User: The target is a RelE/ParE family toxin from Duganella: MTLPITFDPAATADVVDAVHWYEGQRKGLGARFYAEMTRVVKLAAAHPLRYPLTQSDIRRISLHRFPYSIYFRVEPKRLVVLAVFHARRNPSRLTP

The starting antibody Fv is: VH: QVQLQQSGAELARPGASVKLSCKATGYNFTTRAIQWVKQRPGQGMEWIGAIYPASGSARYTQKFKGKATLTADKSSSTAFMQLRSLASEDSAVYYCARFVWGFFPGTGTYWGQGTTLTVSS VL: QAVVTQESALTTSPGETVTLTCRSSTGAITDDNFVNWVQEKPDHLFTGLIGGDSFRFPGVPARFSGSLIGDKAALTITGAQTEDEAIYFCALLYIRDAVFGGGTKLTVL

This is the structural model for those sequences.
């Protein structure tokens, strides 16, 4: 069962900011970020209760190739993406 | 190179409104949110909220919902904060800032110089 | 609403190690709070020191380190210097709400 996905306007802004930043670093990198972010959100929507709670009713799923995490809430009829935040870890540590 | 230039000091009466500005230079204004912070003498700093210039969406801490309105003008690369129904507790220095919650190469934090608002009867 | 508490003032001496702390009224501080540390010097000179709990921003001296210790966030200055005399704020992210501590005035004598 895959829940419909809604982005909070603030989360949409997070994505736009990240895509623009990565595209400014290298042509095409923003698109790669967006593709992985999209795949990870869909994975969360397919298995929403498998991801850990952080505070209150908010869950987190992390990107593999980018130092970002997606914070979301599971509602009865949808998954709401609340934030797409840069992780605390050094990005170079994730890419040997 | 990144600069946040804020508008000058304001003197206002109780019940009035004021609109503070923050002009961004040295980067693409639409790529990062502009955040607003209140600092009163002898007290800590309070995060008011953020404006997301690409979408025009704003986010507020509960305390400032109804008090503050955040907007952005992409053509002038300027963020604005309107404060309404001014009272003495609104007297403070207000900063705009570009925070980075995590770290990644080439990104820093930047603060405006502050705008002093005095509300007096 | 979360309240973030810091020591109001600390005094140290040049060469000493000093640790500033940051505590949340809502429970333990975790890496999902994306703790930032900011230094304020005279004339409203703000410098970001630490982001994401423990990452020093470029140009920040190596004597500054951030960590999570128990339920708190900590800023440690290893080998304090006289120019480190300043006010230090922590900021915690609660998803879309950010909360600053009251600031710690560090005196270096």
């Amino acid at each position: 069962m895959t829940l419909p996905i809604t982005f909070d306007p603030a989360a949409t802004a997070d994505v736009v900011d990240a895509v623009h930043w990565y595209e400014g670093q290298r042509k095409g990198l923003g698109a790669r970020f967006y593709a992985e972010m999209t795949r990870v959100v869909k994975l969360a929507a397919a298995h929403p209760l498998r991801y850990p709670l952080t505070q209150s009713d908010i869950r987190r799923i992390s990107l593999h190739r980018f130092p970002y995490s997606i914070y979301f809430r599971v509602e009865p009829k949808r998954l709401v993406v609340l934030a797409v935040f840069h992780a605390r870890r050094n990005p170079s540590r994730l890419t040997p | 190179q990144v600069q946040l230039q804020q508008s000058g000091a304001e003197l206002a009466r109780p019940g009035a409104s004021v609109k503070l500005s923050c002009k961004a230079t040295g980067y693409n204004f639409t790529t990062r949110a502009i955040q607003w912070v209140k600092q009163r003498p002898g007290q800590g700093m309070e995060w008011i909220g953020a404006i997301y210039p690409a979408s025009g969406s704003a986010r507020y801490t509960q305390k400032f919902k109804g008090k503050a309105t955040l907007t952005a003008d992409k053509s002038s690369s300027t963020a604005f904060m309107q404060l309404r129904s001014l009272a003495s507790e609104d007297s403070a220095v207000y900063y705009c800032a570009r925070f980075v919650w995590g770290f990644f190469p080439g990104t820093g934090t930047y603060w405006g110089q502050g705008t002093t608002l005095t509300v007096s009867s | 609403q979360a309240v973030v508490t810091q020591e109001s003032a600390l005094t140290t001496s040049p060469g000493e190690t000093v640790t500033l702390t940051c505590r949340s009224s809502t429970g333990a501080i975790t890496d999902d709070n994306f703790v930032n540390w900011v230094q304020e010097k005279p004339d409203h000179l703000f410098t970001g020191l630490i982001g994401g709990d423990s990452f020093r921003f470029p140009g920040v001296p190596a004597r500054f380190s951030g960590s999570l210790i128990g339920d708190k966030a900590a800023l440690t200055i290893t080998g304090a210097q006289t120019e480190d005399e300043a006010i230090y704020f922590c900021a915690l992210l609660y998803i879309r709400d950010a909360v600053f501590g009251g600031g710690t005035k560090l005196t270096v004598l």

How does it sit?

Model: Numbering runs sequentially along each chain, with binder residues marked VH or VL. CDR-H2 rests on target P9 and A10, and CDR-H3 reaches W21 and H86. VL covers target I58, Y71, L82 and F85 and forms salt bridges with D14, R60 and R88. These structures and binding effects, however plausible, are computed rather than measured.

User: VL R96 touches target A10 and F85 and forms a salt bridge with D14. What's the verdict on R96Y?

Model: Unfavourable, with far weaker predicted binding. The variant has no reliable placement on the target. Losing the charge that pairs with D14 is a plausible cause.

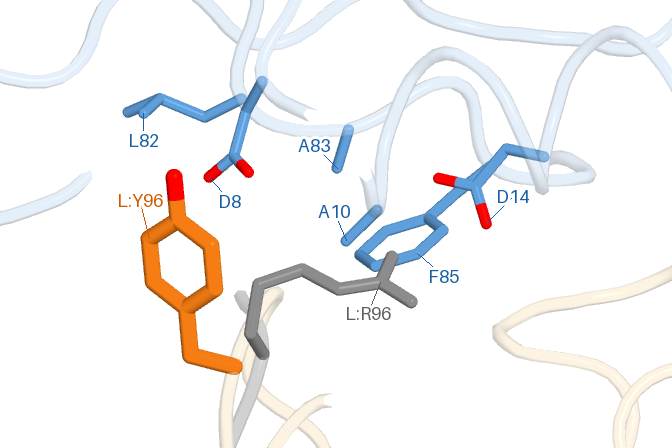
VL R96Y laid onto the earlier pose near target A10, D14 and F85, with the old side chain gray, the new orange and the target blue. Here and below, any dashes link polar atoms that lie close in one sampled model; some don't hold up in repeat predictions, and the text doesn't count them.

User: VH S57 rests against target P9. Does S57T damage the interface?

Model: No, predicted binding holds. Threonine keeps that contact, and its extra methyl seems to add little. The starting design remains the working design.

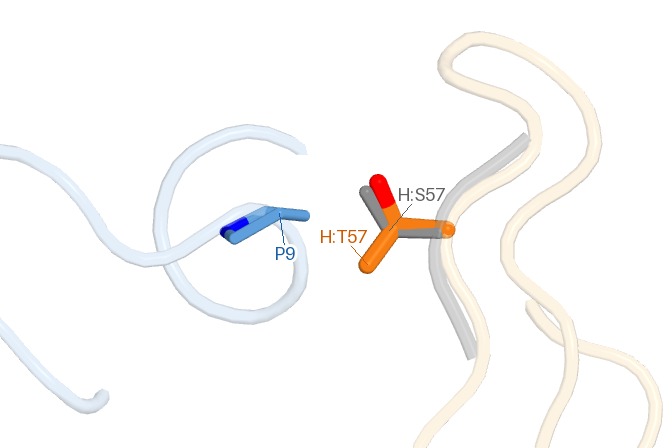
VH S57T beside target P9, with the old binder laid onto the new pose.

User: VH F104 lies against target W21 and H86. Would F104R be a gain or a loss?

Model: A predicted gain, and it joins the working design. Arginine keeps both contacts, adding a salt bridge to target D17 and a hydrogen bond to Y68. Its long stem probably substitutes for the ring while its tip satisfies polar neighbours. Elsewhere, VL Y94 gains hydrogen bonds and VH R59 loses its bridge to target D8.

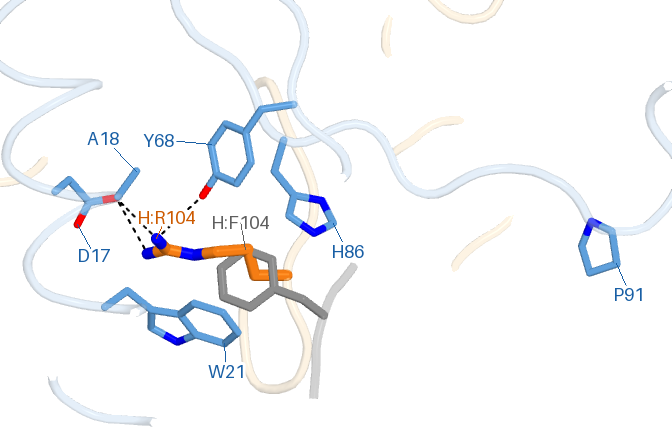
VH F104R among target D17, W21, Y68 and H86.

User: Besides its earlier contacts, VL R96 now touches target A83 and hydrogen-bonds to the A10 and L82 backbones. Does R96Y here retain, exceed or fall short of the working design's binding?

Model: It falls short in the prediction. Tyrosine only grazes target R73 and L82, apparently unable to replace arginine's salt bridge and backbone bonds.

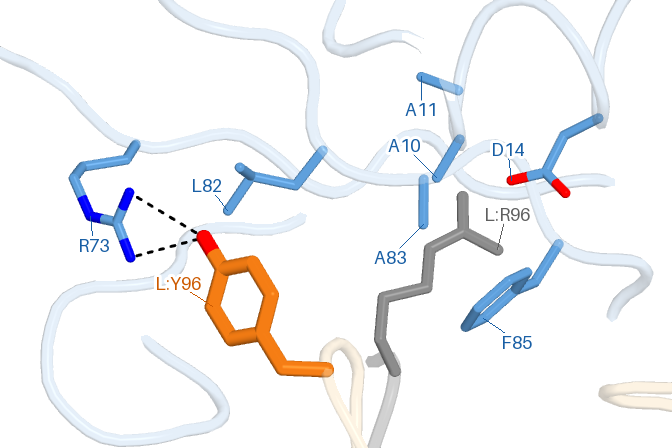
VL R96Y near target A10, D14, R73 and L82.

User: VH F103 leans on target R88. What's the verdict on F103S?

Model: Favourable: predicted binding improves, so it is carried forward. Serine hydrogen-bonds to target H86 through both backbone and side chain, while VL D31 and D32 gain salt bridges to target R89. A small polar residue probably fits this loop more closely than a ring.

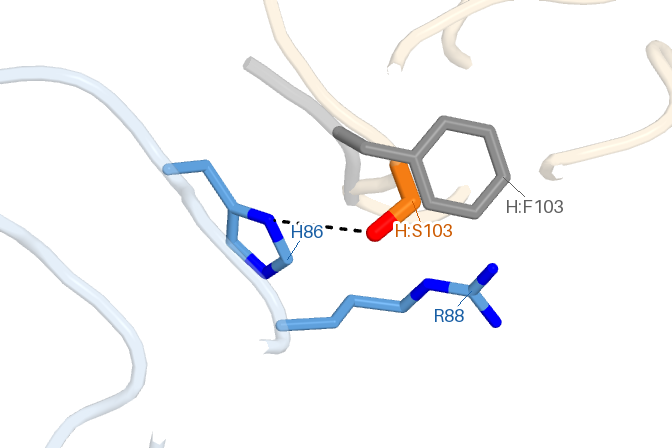
VH F103S beside target H86 and R88.

User: With that serine in place, VL R96 keeps its partners, including target D14. Does R96Y damage this interface?

Model: Yes, predicted binding suffers badly. Tyrosine hydrogen-bonds to target R73 and meets L82, which seems poor compensation for leaving D14.

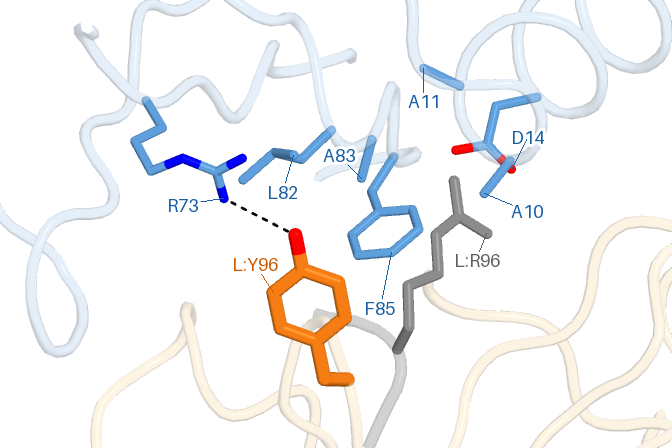
VL R96Y near target D14, R73, L82 and F85.

User: VH S55 just brushes target P9. Is S55R a gain or a loss?

Model: A predicted loss. Arginine finds no lasting partner on the target, and the contacts don't clearly explain the decline.

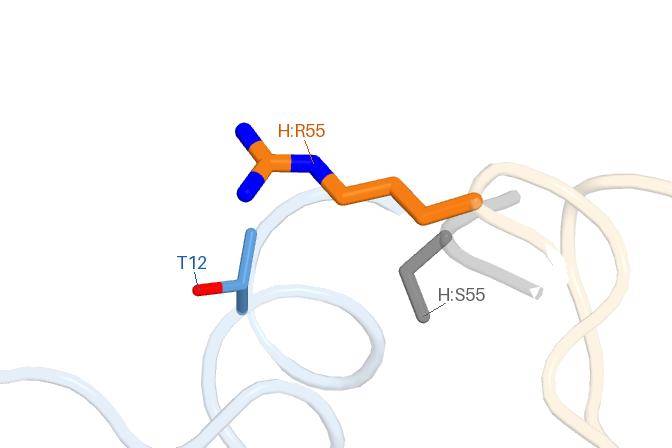
VH S55R near target T12, with the old binder laid onto the new pose.

User: VH G102 grazes target H86. How does G102S compare with the working design?

Model: It retains the predicted binding. Serine settles against H86, suggesting room for a small side chain but little reward. Glycine stays.

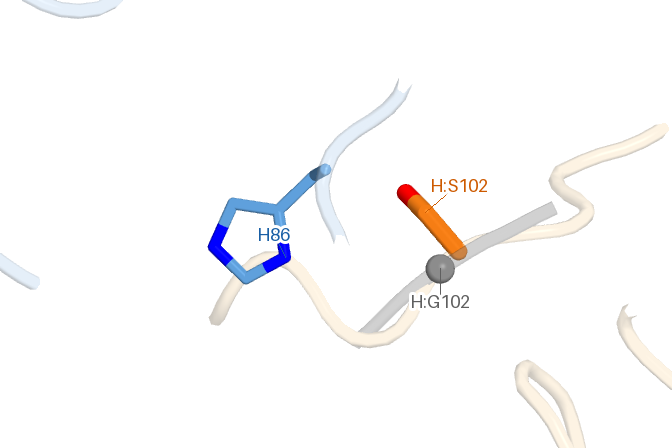
VH G102S beside target H86.

User: What's the verdict on VL R96W, replacing the arginine that links target D14 with the A10 and L82 backbones?

Model: Unfavourable, with much weaker modelled binding and no dependable pose. Like tyrosine, tryptophan is bulky and uncharged, so it probably cannot reproduce those links.

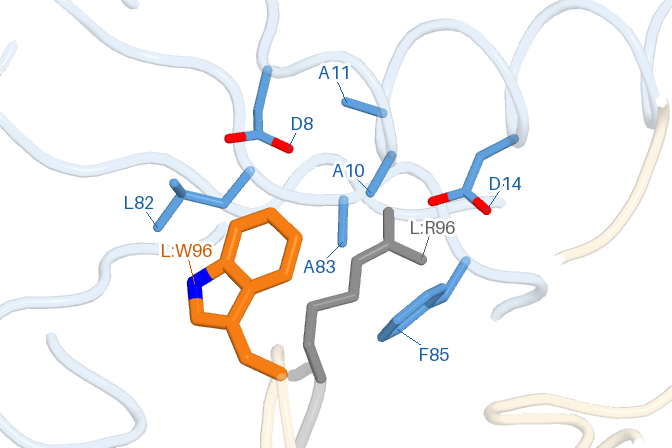
VL R96W near target A10, D14, L82 and F85.

User: VH V100 makes no consistent target contact. Does V100H harm the interface?

Model: No, it is predicted to benefit binding and enters the working design. Histidine only skims target H86, but VH S103 gains a hydrogen bond to the target R88 backbone. The effect may be indirect, through the shape of CDR-H3.

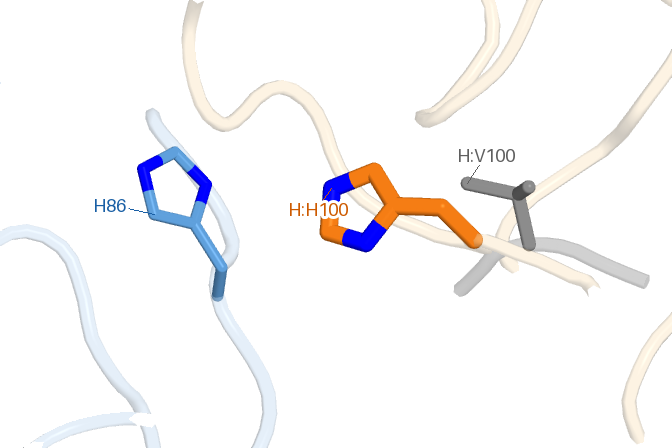
VH V100H near target H86.

User: VL I29 also lacks a stable target contact. Would I29V be a gain or a loss?

Model: Neither one, as modelled. Valine stays clear of the target too, so trimming this side chain seems to matter little. Isoleucine remains.

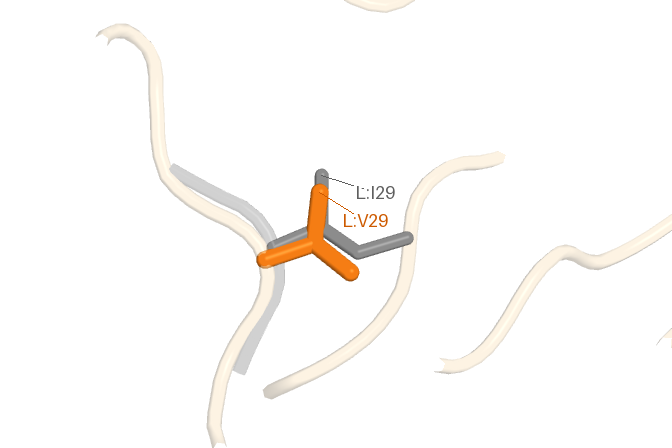
VL I29V, with no target residue close enough to draw.

User: VL R96 now touches target A10 and F85, pairs with D14 and bonds to the L82 backbone. Does R96Y retain, exceed or fall short of this design's binding?

Model: It falls far short in the prediction. Tyrosine meets target I58 and L82 and hydrogen-bonds to R73, but D14 loses its partner. VH S103 and R104 each lose a hydrogen bond too, suggesting that the disturbance spreads to CDR-H3.

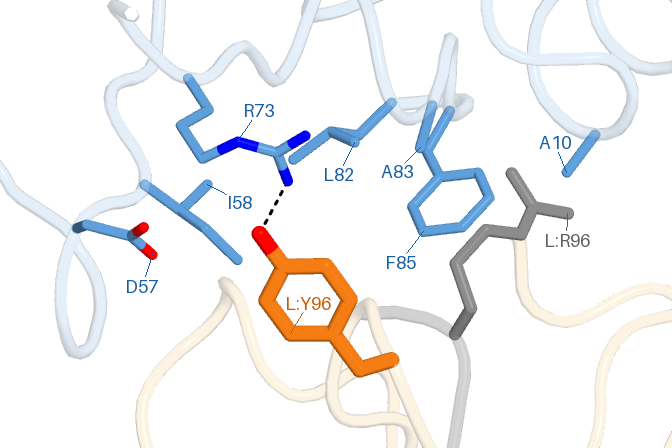
VL R96Y among target I58, R73 and L82.

User: VH Y52 sits against target A10. What's the verdict on Y52T?

Model: Neutral. Predicted binding is essentially unchanged. Threonine lightly touches target P9, A10 and A13, so the ring appears dispensable, though the working design keeps it.

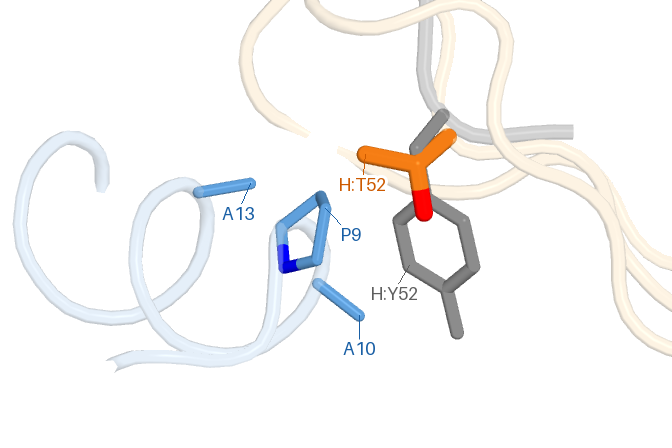
VH Y52T near target P9, A10 and A13.

User: VH S103 hydrogen-bonds to target H86 and the R88 backbone. Does S103N damage the interface?

Model: Yes, binding likely suffers. Asparagine still bonds to both and touches target A87, but its own backbone bond to H86 disappears, as do VH P105's contacts with target W21 and P96. As with phenylalanine, the extra bulk may keep the loop from seating well.

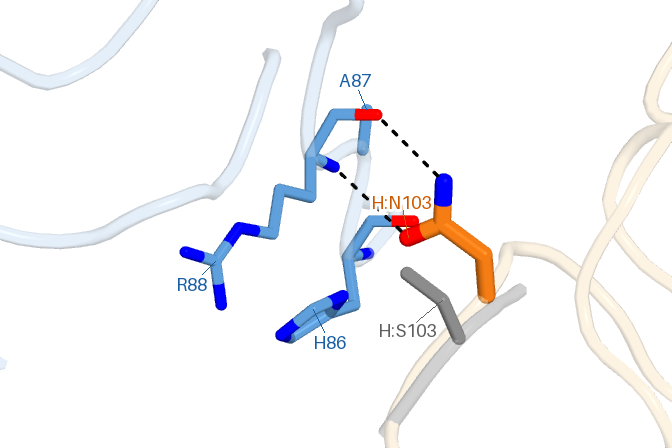
VH S103N beside target H86, A87 and R88.

User: VH R104 pairs with target D17, hydrogen-bonds to Y68 and H86, and lies against W21. Is reverting it with R104F a gain or a loss?

Model: A large predicted loss. Phenylalanine touches target W21, H86 and L94 but makes none of those polar links, and VH S103 loses hydrogen bonds as well. Packing alone appears insufficient here.

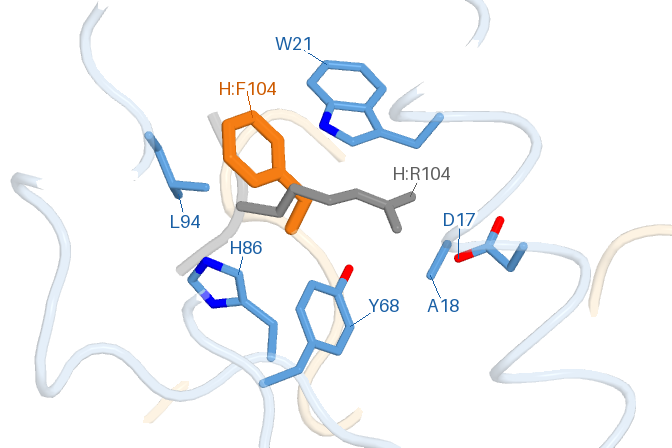
VH R104F among target D17, W21, Y68, H86 and L94.

User: VH G102 still only skims target H86. How does G102T compare with the working design?

Model: It retains the computed binding. Threonine contacts target F85 and H86, while VH S103 loses its backbone bond to H86 and VH R32 leaves target D17. These changes may cancel out, and glycine stays.

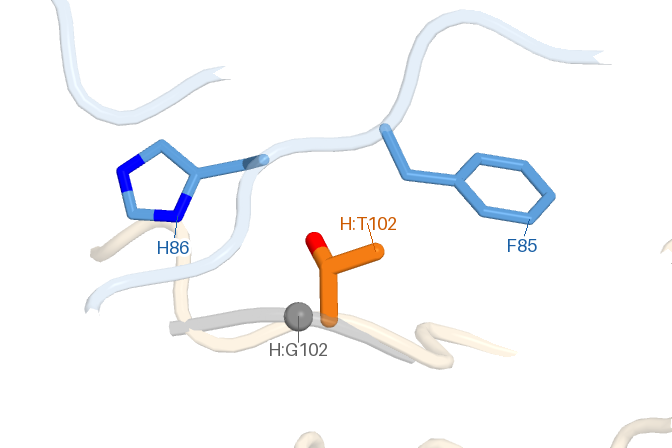
VH G102T beside target F85 and H86.

User: Which design is best overall?

Model: The one carrying VH V100H/F103S/F104R, predicted to bind far better than the start, with a confidently modelled interface: VH: QVQLQQSGAELARPGASVKLSCKATGYNFTTRAIQWVKQRPGQGMEWIGAIYPASGSARYTQKFKGKATLTADKSSSTAFMQLRSLASEDSAVYYCARFHWGSRPGTGTYWGQGTTLTVSS VL: QAVVTQESALTTSPGETVTLTCRSSTGAITDDNFVNWVQEKPDHLFTGLIGGDSFRFPGVPARFSGSLIGDKAALTITGAQTEDEAIYFCALLYIRDAVFGGGTKLTVL

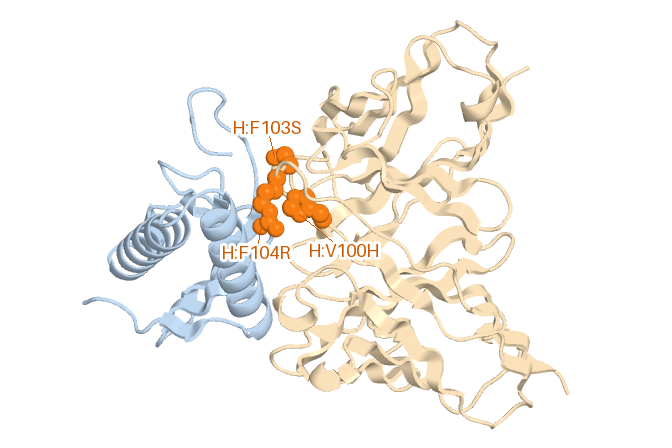
The final complex, with the target pale blue, the binder pale orange and the changed side chains as orange spheres.

User: What does this target want from a binder?

Model: The predictions favour arginines facing its acidic helix: VL R96 for target D14, and VH R104 for D17, with W21 and Y68 alongside. They also favour a small hydrogen-bonding serine at VH 103 against the target's H86 to R88 stretch, perhaps helped by histidine at VH 100.

VL D31 and D32 complement target R89 and R60, while VL F34, L93 and I95 cover the hydrophobic patch around Y71 and F85, although no candidate tests these positions. The replacements at VH 52, 57 and 102 and VL 29 make little predicted difference.

The predictions argue against arginine at VH 55, bulkier residues at VH 103 and, most strongly, aromatic rings in place of VL R96 or VH R104.